# Nanobody substitutions against cysteine dioxygenase

The target is cysteine dioxygenase from Actinomycetes, possibly one domain of it.

Target sequence: MSAPVRASRPARPSASRTATVHARPVAAPTPYDLQDLQELTREIAADVRAGRHGVVVDPDRRWYRLLRSDGLVDVWLISWATEQIAELHDHAGSIGALTVVSGTLTERRWGGPAGLRTRTLRHGRGAAFPLGHVHDVANTADEAAVSVHAYSPPLSAMSYYEVEDVPATAGHQRLRRSRTELVQPGQGVG

Starting nanobody, numbered sequentially along the chain: QLQLVESGGGLVQAGGSLRLSCTASGFFFTMGWFRQGPGKEREFVASISVSDGITNYADSVKGRFTISRDNAKNTLYLQMNSLKSEDTAVYYCAASSAYGPGLLRDLSVVDYWGKGTRVTVSS

Co-folded model of the target and the binder:
């Protein structure tokens, strides 16, 4: 389980203990919330299942196509040949969601000092990415997978991470940021 | 680290009622309740999809328990009516940022567990 902090951004606004009595979702700088993104990815996943979007499985690299881009949200269609992976990363100042169209994806997400937590997302399932979500996603199955991803605002950068054991505290782990990449408009995403 | 905080457990006579609450920090698409009775494994009780309100219940509680959520307060409820001695357990709130069919029946998708609240049903 991984929840990275974007390397080039200031920390999210400080929350007062009294100001956050009710646990509110972390606000994104966009009119789309996580529920909107979940609904959007599920709707477009249904379109893909109905054959309304062509899909290519490329054995040499993750294949992706931008289905929608309007300045507020980007929607990507992504295919995953076996063993293809999006390495451990965050989504910087964007929130996101994915819905699995076909096949199965394995997500490992940062959950704190206990480390990464693994879950399986079969077709029809999906997951949301609030600010600070760190994960990797891979096709560890023996058949291709297809997923729909949405980000709002459109991704501008991704930081990548490695997990390290904390030497002084047995059983505890931490994230180490290894690099940050700027995302060009229309560039593939994870 | 944000947490799920349960409350509302206690001692109640058989046939009675209790309402459990779970206040969540942060947003989750699926929330639910599990329980663990003495000498038993943790078992699914009920779940609710935050986005569309679809609920699921274990057969043993259908018709007696009602799961609901107050979105404004980010609080999950479990109304337990017609309590039986076999409902005695520690009740755990569970939450996931994942969504989809059969979700919380698969424990691997749970992102976060509460610490639990104890319910004891006396005869």
């Amino acid at each position: 389980m991984s929840a990275p902090v974007r390397a080039s951004r200031p920390a999210r606004p400080s929350a007062s203990r009294t100001a956050t009595v009710h646990a509110r979702p972390v606000a994104a700088p966009t009119p789309y919330d996580l529920q909107d993104l979940q609904e959007l990815t599920r709707e477009i996943a249904a379109d893909v299942r109905a054959g309304r979007h062509g899909v290519v499985v490329d054995p040499d690299r993750r294949w992706y196509r931008l289905l929608r881009s309007d300045g507020l949200v980007d929607v990507w269609l992504i295919s995953w040949a076996t063993e293809q992976i999006a390495e451990l990363h965050d989504h910087a100042g964007s929130i996101g969601a994915l819905t699995v169209v076909s096949g199965t994806l394995t997500e490992r997400r940062w959950g704190g000092p206990a480390g990464l937590r693994t879950r399986t997302l079969r077709h029809g399932r999906g997951a949301a990415f609030p600010l600070g979500h760190v994960h990797d996603v891979a096709n560890t199955a023996d058949e291709a997978a297809v997923s729909v991803h949405a980000y709002s605002p459109p991704l501008s950068a991704m930081s990548y991470y490695e997990v390290e054991d904390v030497p002084a505290t047995a059983g505890h782990q931490r994230l180490r940021r290894s690099r940050t990449e700027l995302v060009q408009p229309g560039q593939g995403v994870g | 680290q944000l947490q799920l905080v349960e409350s509302g457990g206690g001692l109640v006579q058989a046939g009675g009622s209790l309402r459990l609450s779970c206040t969540a920090s942060g947003f989750f698409f699926t929330m639910g309740w599990f329980r663990q009775g003495p000498g038993k494994e943790r078992e699914f009780v009920a779940s609710i999809s935050v986005s569309d309100g679809i609920t699921n219940y274990a057969d043993s509680v259908k018709g007696r328990f009602t799961i609901s959520r107050d979105n404004a307060k980010n609080t999950l409820y479990l109304q337990m009516n017609s309590l039986k001695s076999e409902d005695t357990a520690v009740y755990y709130c569970a939450a996931s940022s994942a969504y989809g069919p059969g979700l919380l029946r698969d424990l691997s998708v749970v992102d976060y567990w509460g610490k639990g609240t104890r319910v004891t049903v006396s005869s």

All structures and outcomes here come from comparing computed predictions, not from measurement.

## Round 1: S51N

With S51N in the nanobody, predicted affinity decreases. The serine only grazes target helix residues Q35 and Q38. Asparagine adds a larger amide, but the variant cannot be placed reliably, so its contacts are unknown. The starting design remains the current lead.

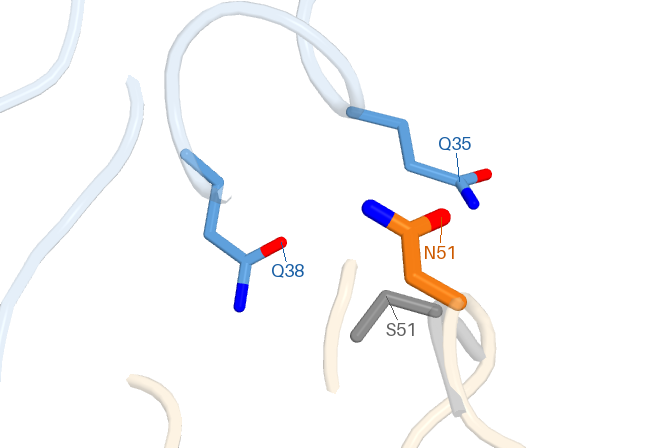
S51N overlaid on the earlier pose, with the old side chain gray, the new one orange and target Q35 and Q38 blue. The close-ups each come from a single predicted structure, whose polar contacts are dashed; the text counts only contacts that most of the models share.

## Round 2: S51I

S51I makes the modelled interaction weaker. A branched hydrocarbon replaces the hydroxyl beside target Q35 and Q38. It may suit these polar neighbours poorly, though the variant's position is too uncertain to tell.

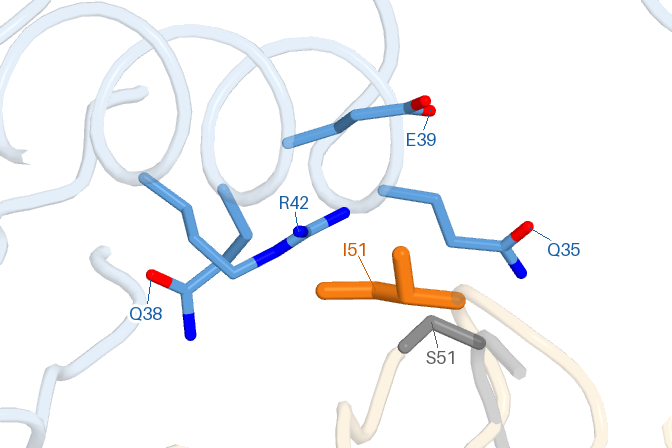
S51I beside target Q35, Q38, E39 and R42.

## Round 3: D106Q

The modelled interface deteriorates with D106Q. The aspartate has only marginal contact with target R125, and the glutamine variant gives no dependable structure. Because charges attract at a distance, an acid may help near this arginine even without close contact.

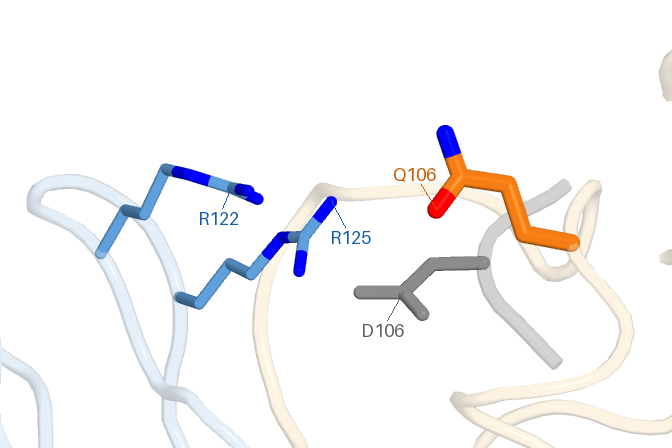
D106Q overlaid on the earlier pose, near target R122 and R125.

## Round 4: A98V

A98V brings a predicted loss. The alanine rests against A127 on a target strand. Valine's extra methyl groups may crowd this spot, but there is no trustworthy placement to confirm it.

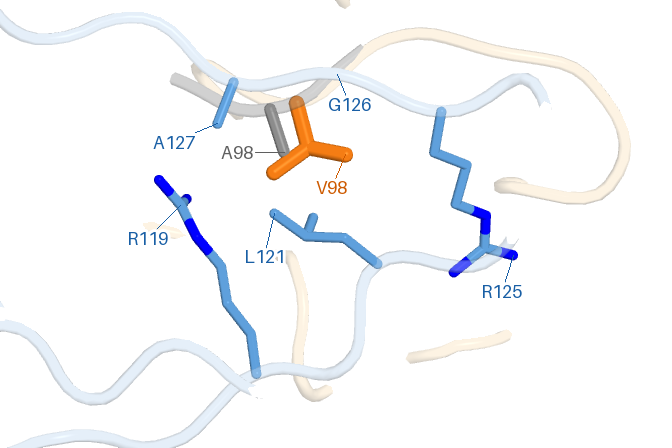
A98V with target R119, L121, R125, G126 and A127.

## Round 5: D111T

Predicted affinity decreases with D111T. The aspartate forms salt bridges with target R109 and R119, plus a backbone hydrogen bond to target R117. The new contacts are unresolved, but neutral threonine cannot make salt bridges, which probably explains the loss.

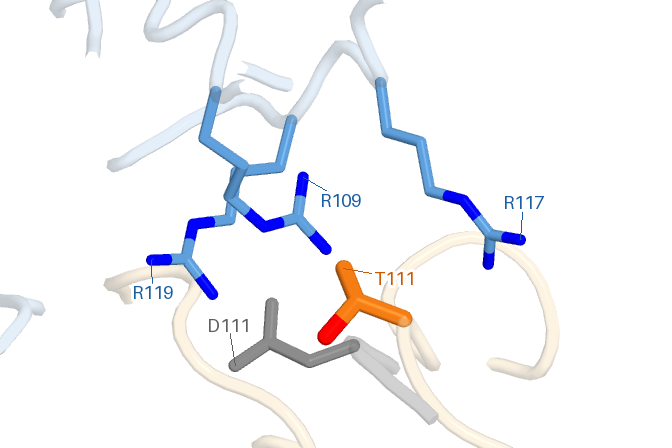
D111T overlaid on the earlier pose, among target R109, R117 and R119.

## Round 6: S108H

With S108H, the modelled interaction gets weaker. The serine lies just within reach of target R109, T118 and R119. A bulky ring with no negative charge may offer these arginines little, although where the histidine sits is uncertain.

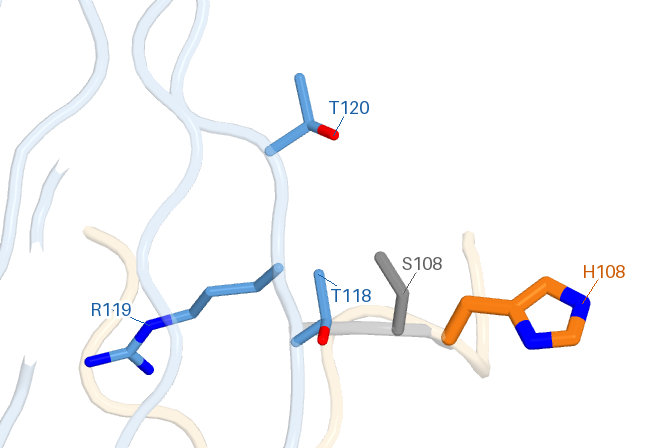
S108H overlaid on the earlier pose, beside target T118, R119 and T120.

## Round 7: Y99N

Y99N gives a predicted loss. The tyrosine lies against target Q38, R42, G126 and A127, spanning helix and strand. It hydrogen-bonds to the target's T41, T99 and L98 backbone, while its own backbone pairs with target G126. The variant has no reliable placement, and asparagine is probably too short to fill this site.

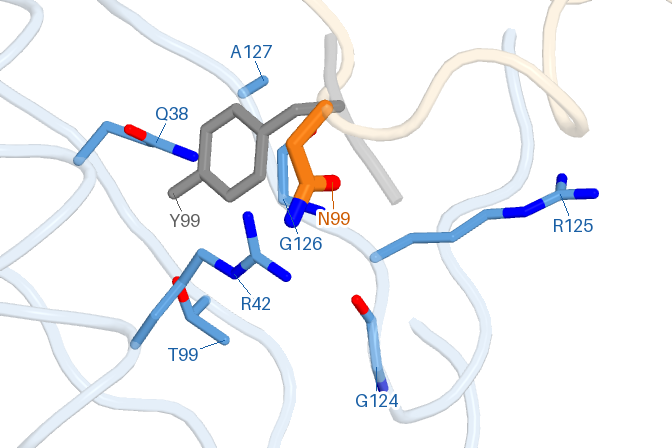
Y99N overlaid on the earlier pose, with target Q38, R42, T99, G126 and A127.

## Round 8: S51Q

The modelled interface deteriorates with S51Q. No credible arrangement shows what replaces serine's light contact with target Q35 and Q38. Asparagine, isoleucine and glutamine all lose, suggesting that size matters more than polarity here.

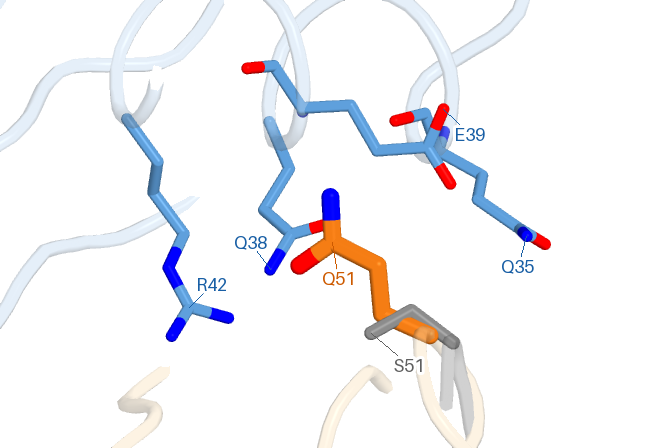
S51Q overlaid on the earlier pose, near target Q35, Q38, E39 and R42.

## Round 9: S108E

With S108E, predicted affinity increases. Where serine only brushes target R109, T118 and R119, glutamate settles against R119. No salt bridge appears for it, but general attraction to the arginines could explain why glutamate helps and histidine does not. The S108E variant becomes the current lead.

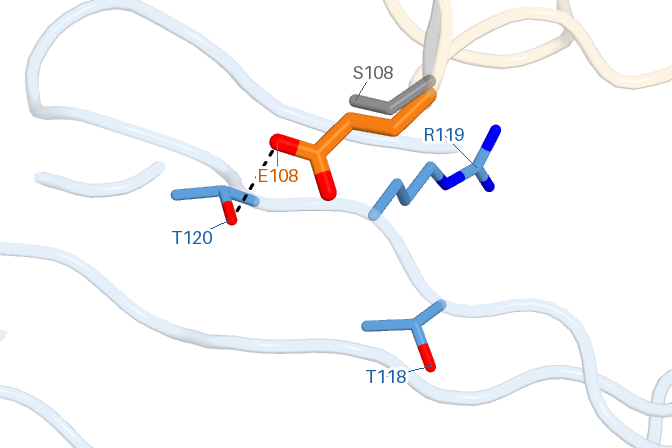
S108E beside target T118, R119 and T120.

## Round 10: Y99V

Y99V makes the modelled interaction much weaker. Valine has neither the ring that spans target Q38, R42, G126 and A127 nor the hydroxyl for bonding to target T41 and T99. Its own contacts cannot be established, but the result, like Y99N, suggests that this site needs a large side chain.

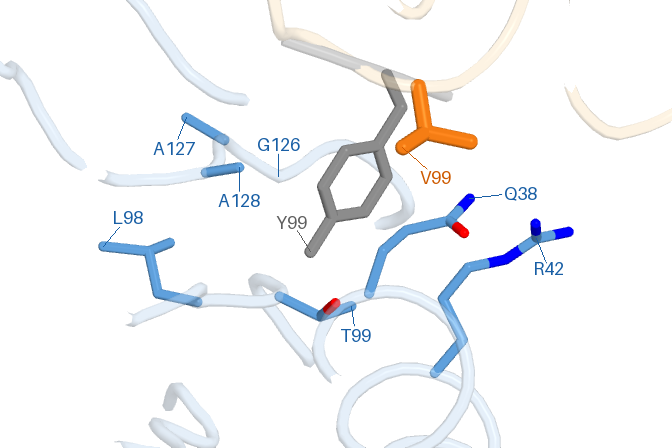
Y99V overlaid on the earlier pose, with target Q38, R42, T99, G126 and A127.

## Round 11: Y99W

Y99W produces a large predicted gain. Tryptophan keeps the contacts with target Q38, G126 and A127, including the G126 backbone bond, and adds target A128. It gives up tyrosine's side-chain hydrogen bonds and its contact with target R42. Elsewhere, binder D52 gains a salt bridge to target R42, and binder V110 loses a backbone hydrogen bond to target R109.

Given the losses with asparagine and valine, broad aromatic surface seems to matter more here than the hydroxyl. Y99W joins S108E in the current lead.

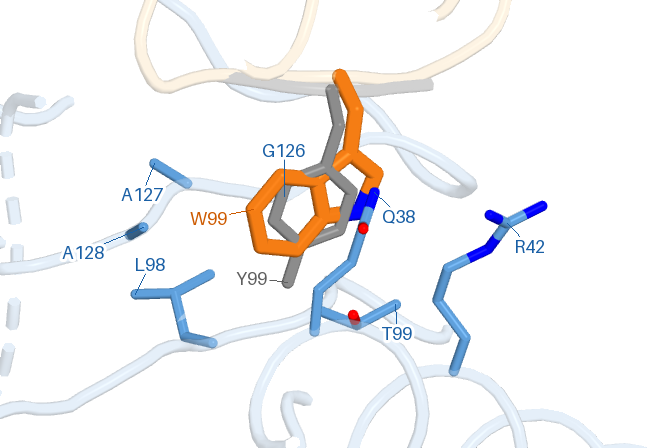
Y99W among target Q38, R42, G126, A127 and A128.

## Round 12: D111P

Predicted affinity decreases sharply with D111P. Proline removes the charge that pairs with target R109 and R119, and its ring may disturb the backbone bond to target R117. Without a dependable structure, these effects cannot be separated.

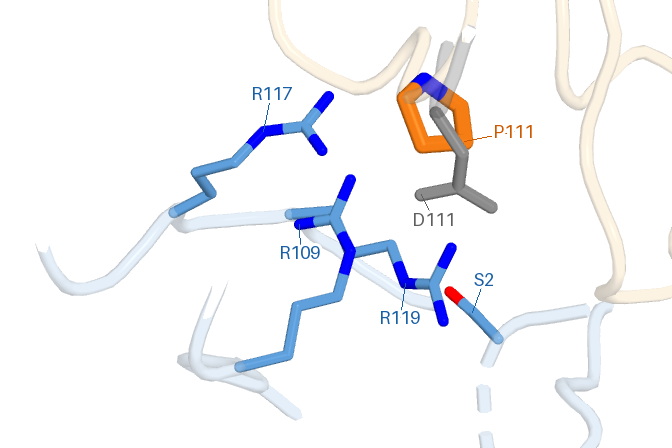
D111P overlaid on the earlier pose, near target R109, R117 and R119.

## Round 13: D111Q

D111Q causes a large predicted loss. Glutamine can hydrogen-bond but cannot replace the salt bridges to target R109 and R119, and the variant's placement is uncertain. Threonine, proline and glutamine differ in shape yet all lose, pointing to charge as the likely requirement.

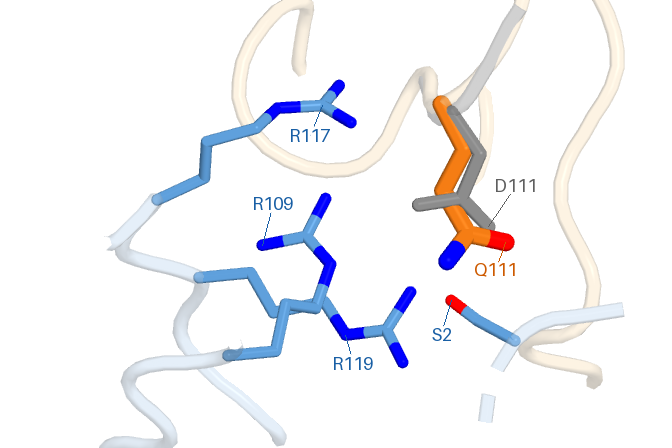
D111Q overlaid on the earlier pose, with target R109, R117 and R119.

## Round 14: S97L

The modelled interface improves with S97L. Leucine keeps the backbone pairing with target A128 and trades serine's hydrogen bond to target R119 for contact with P130, in a target loop. The salt bridge from binder D52 to target R42 disappears. Nonpolar packing against the proline ring plausibly outweighs both losses. The current lead now carries S97L, Y99W and S108E.

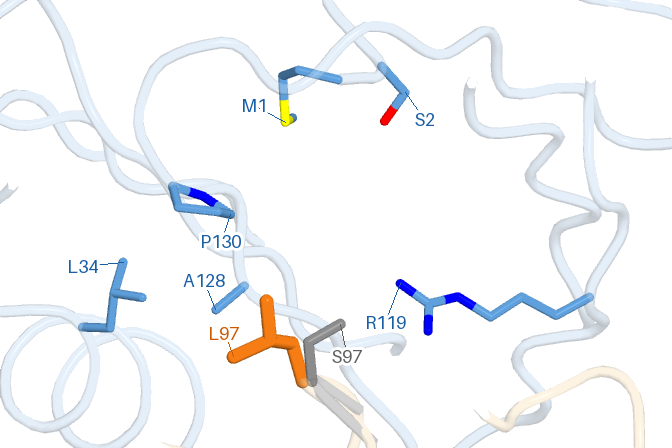
S97L with target L34, R119, A128 and P130.

## Round 15: W99A

With W99A, the modelled interaction gets far weaker. In the current lead, tryptophan contacts target Q38, R42, G126, A127 and A128. The alanine variant docks differently, with binder A99 against target D90 and A92 and making a backbone hydrogen bond to D90. The shift suggests that the large ring anchors the nanobody at its site.

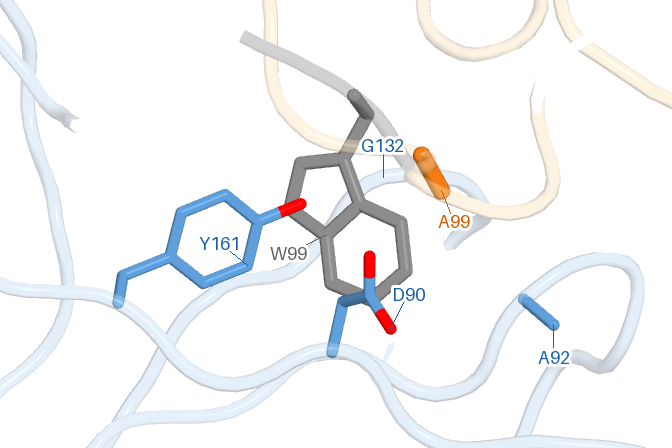
W99A with the old binder overlaid on the new pose, near target D90, A92, G132 and Y161.

## Round 16: V109L

V109L leaves predicted affinity essentially unchanged. Valine lies against target R119 and makes a backbone hydrogen bond to it, whereas leucine leans on target R125. Binder G102 loses its backbone bond to target R125, and binder D106 its salt bridge to target R122. The contacts do not explain why these losses cost so little. The current lead keeps valine.

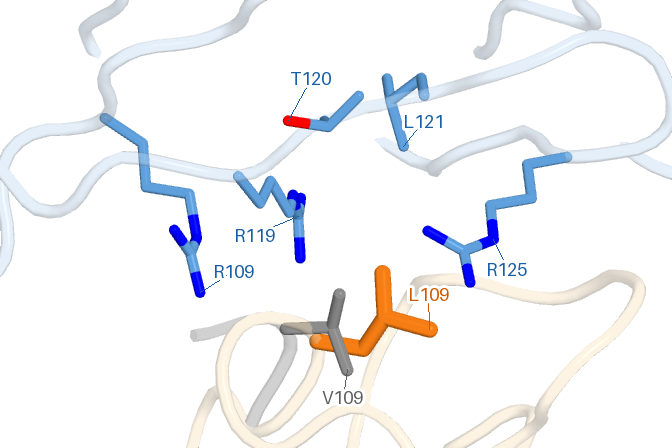
V109L among target R109, R119, L121 and R125.

## Round 17: F29W

The modelled interface deteriorates greatly with F29W. Both rings contact target L34, Q35, Q38 and A128, and tryptophan adds a hydrogen bond to Q38. However, the links from binder G102 to target R125 and from binder D106 to target R122 disappear. V109L loses those too at no clear cost, so the contacts leave this large drop unexplained. The current lead keeps phenylalanine.

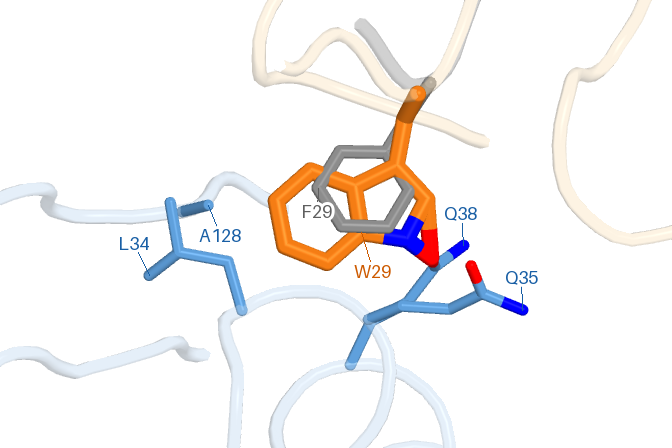
F29W against target L34, Q35, Q38 and A128.

## The design with S97L, Y99W and S108E

The best design overall combines S97L, Y99W and S108E. Its predicted affinity is far higher than that of the starting nanobody, and its interface is modelled with confidence.

Final sequence: QLQLVESGGGLVQAGGSLRLSCTASGFFFTMGWFRQGPGKEREFVASISVSDGITNYADSVKGRFTISRDNAKNTLYLQMNSLKSEDTAVYYCAASLAWGPGLLRDLEVVDYWGKGTRVTVSS

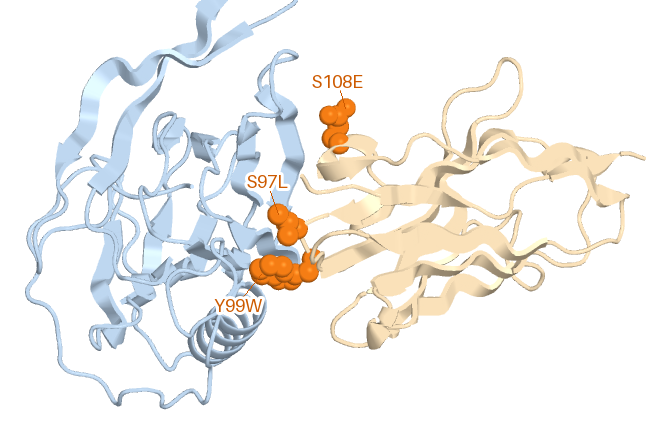
The whole final complex, with the target pale blue, the binder pale orange and the side chains changed by S97L, Y99W and S108E as orange spheres.

## What this target wants from a binder

The predictions favor a large aromatic at binder position 99, best of those tried tryptophan, between the target's helix (Q38, R42) and strand (G126 to A128). Around it they favor phenylalanine at 29 against the helix, a small alanine at 98, and leucine at 97 reaching target P130. Backbone hydrogen bonds from binder 97 and 99 tie this segment to the strand.

Near the target's arginines, the predictions favor acids. Binder D111 pairs with target R109 and R119, binder D106 with target R122 and R125, and glutamate is preferred at 108. Binder 109 accepts valine or leucine.

They disfavor shrinking binder 99, neutralizing 106 or 111, placing histidine at 108, and enlarging 29, 51 or 98.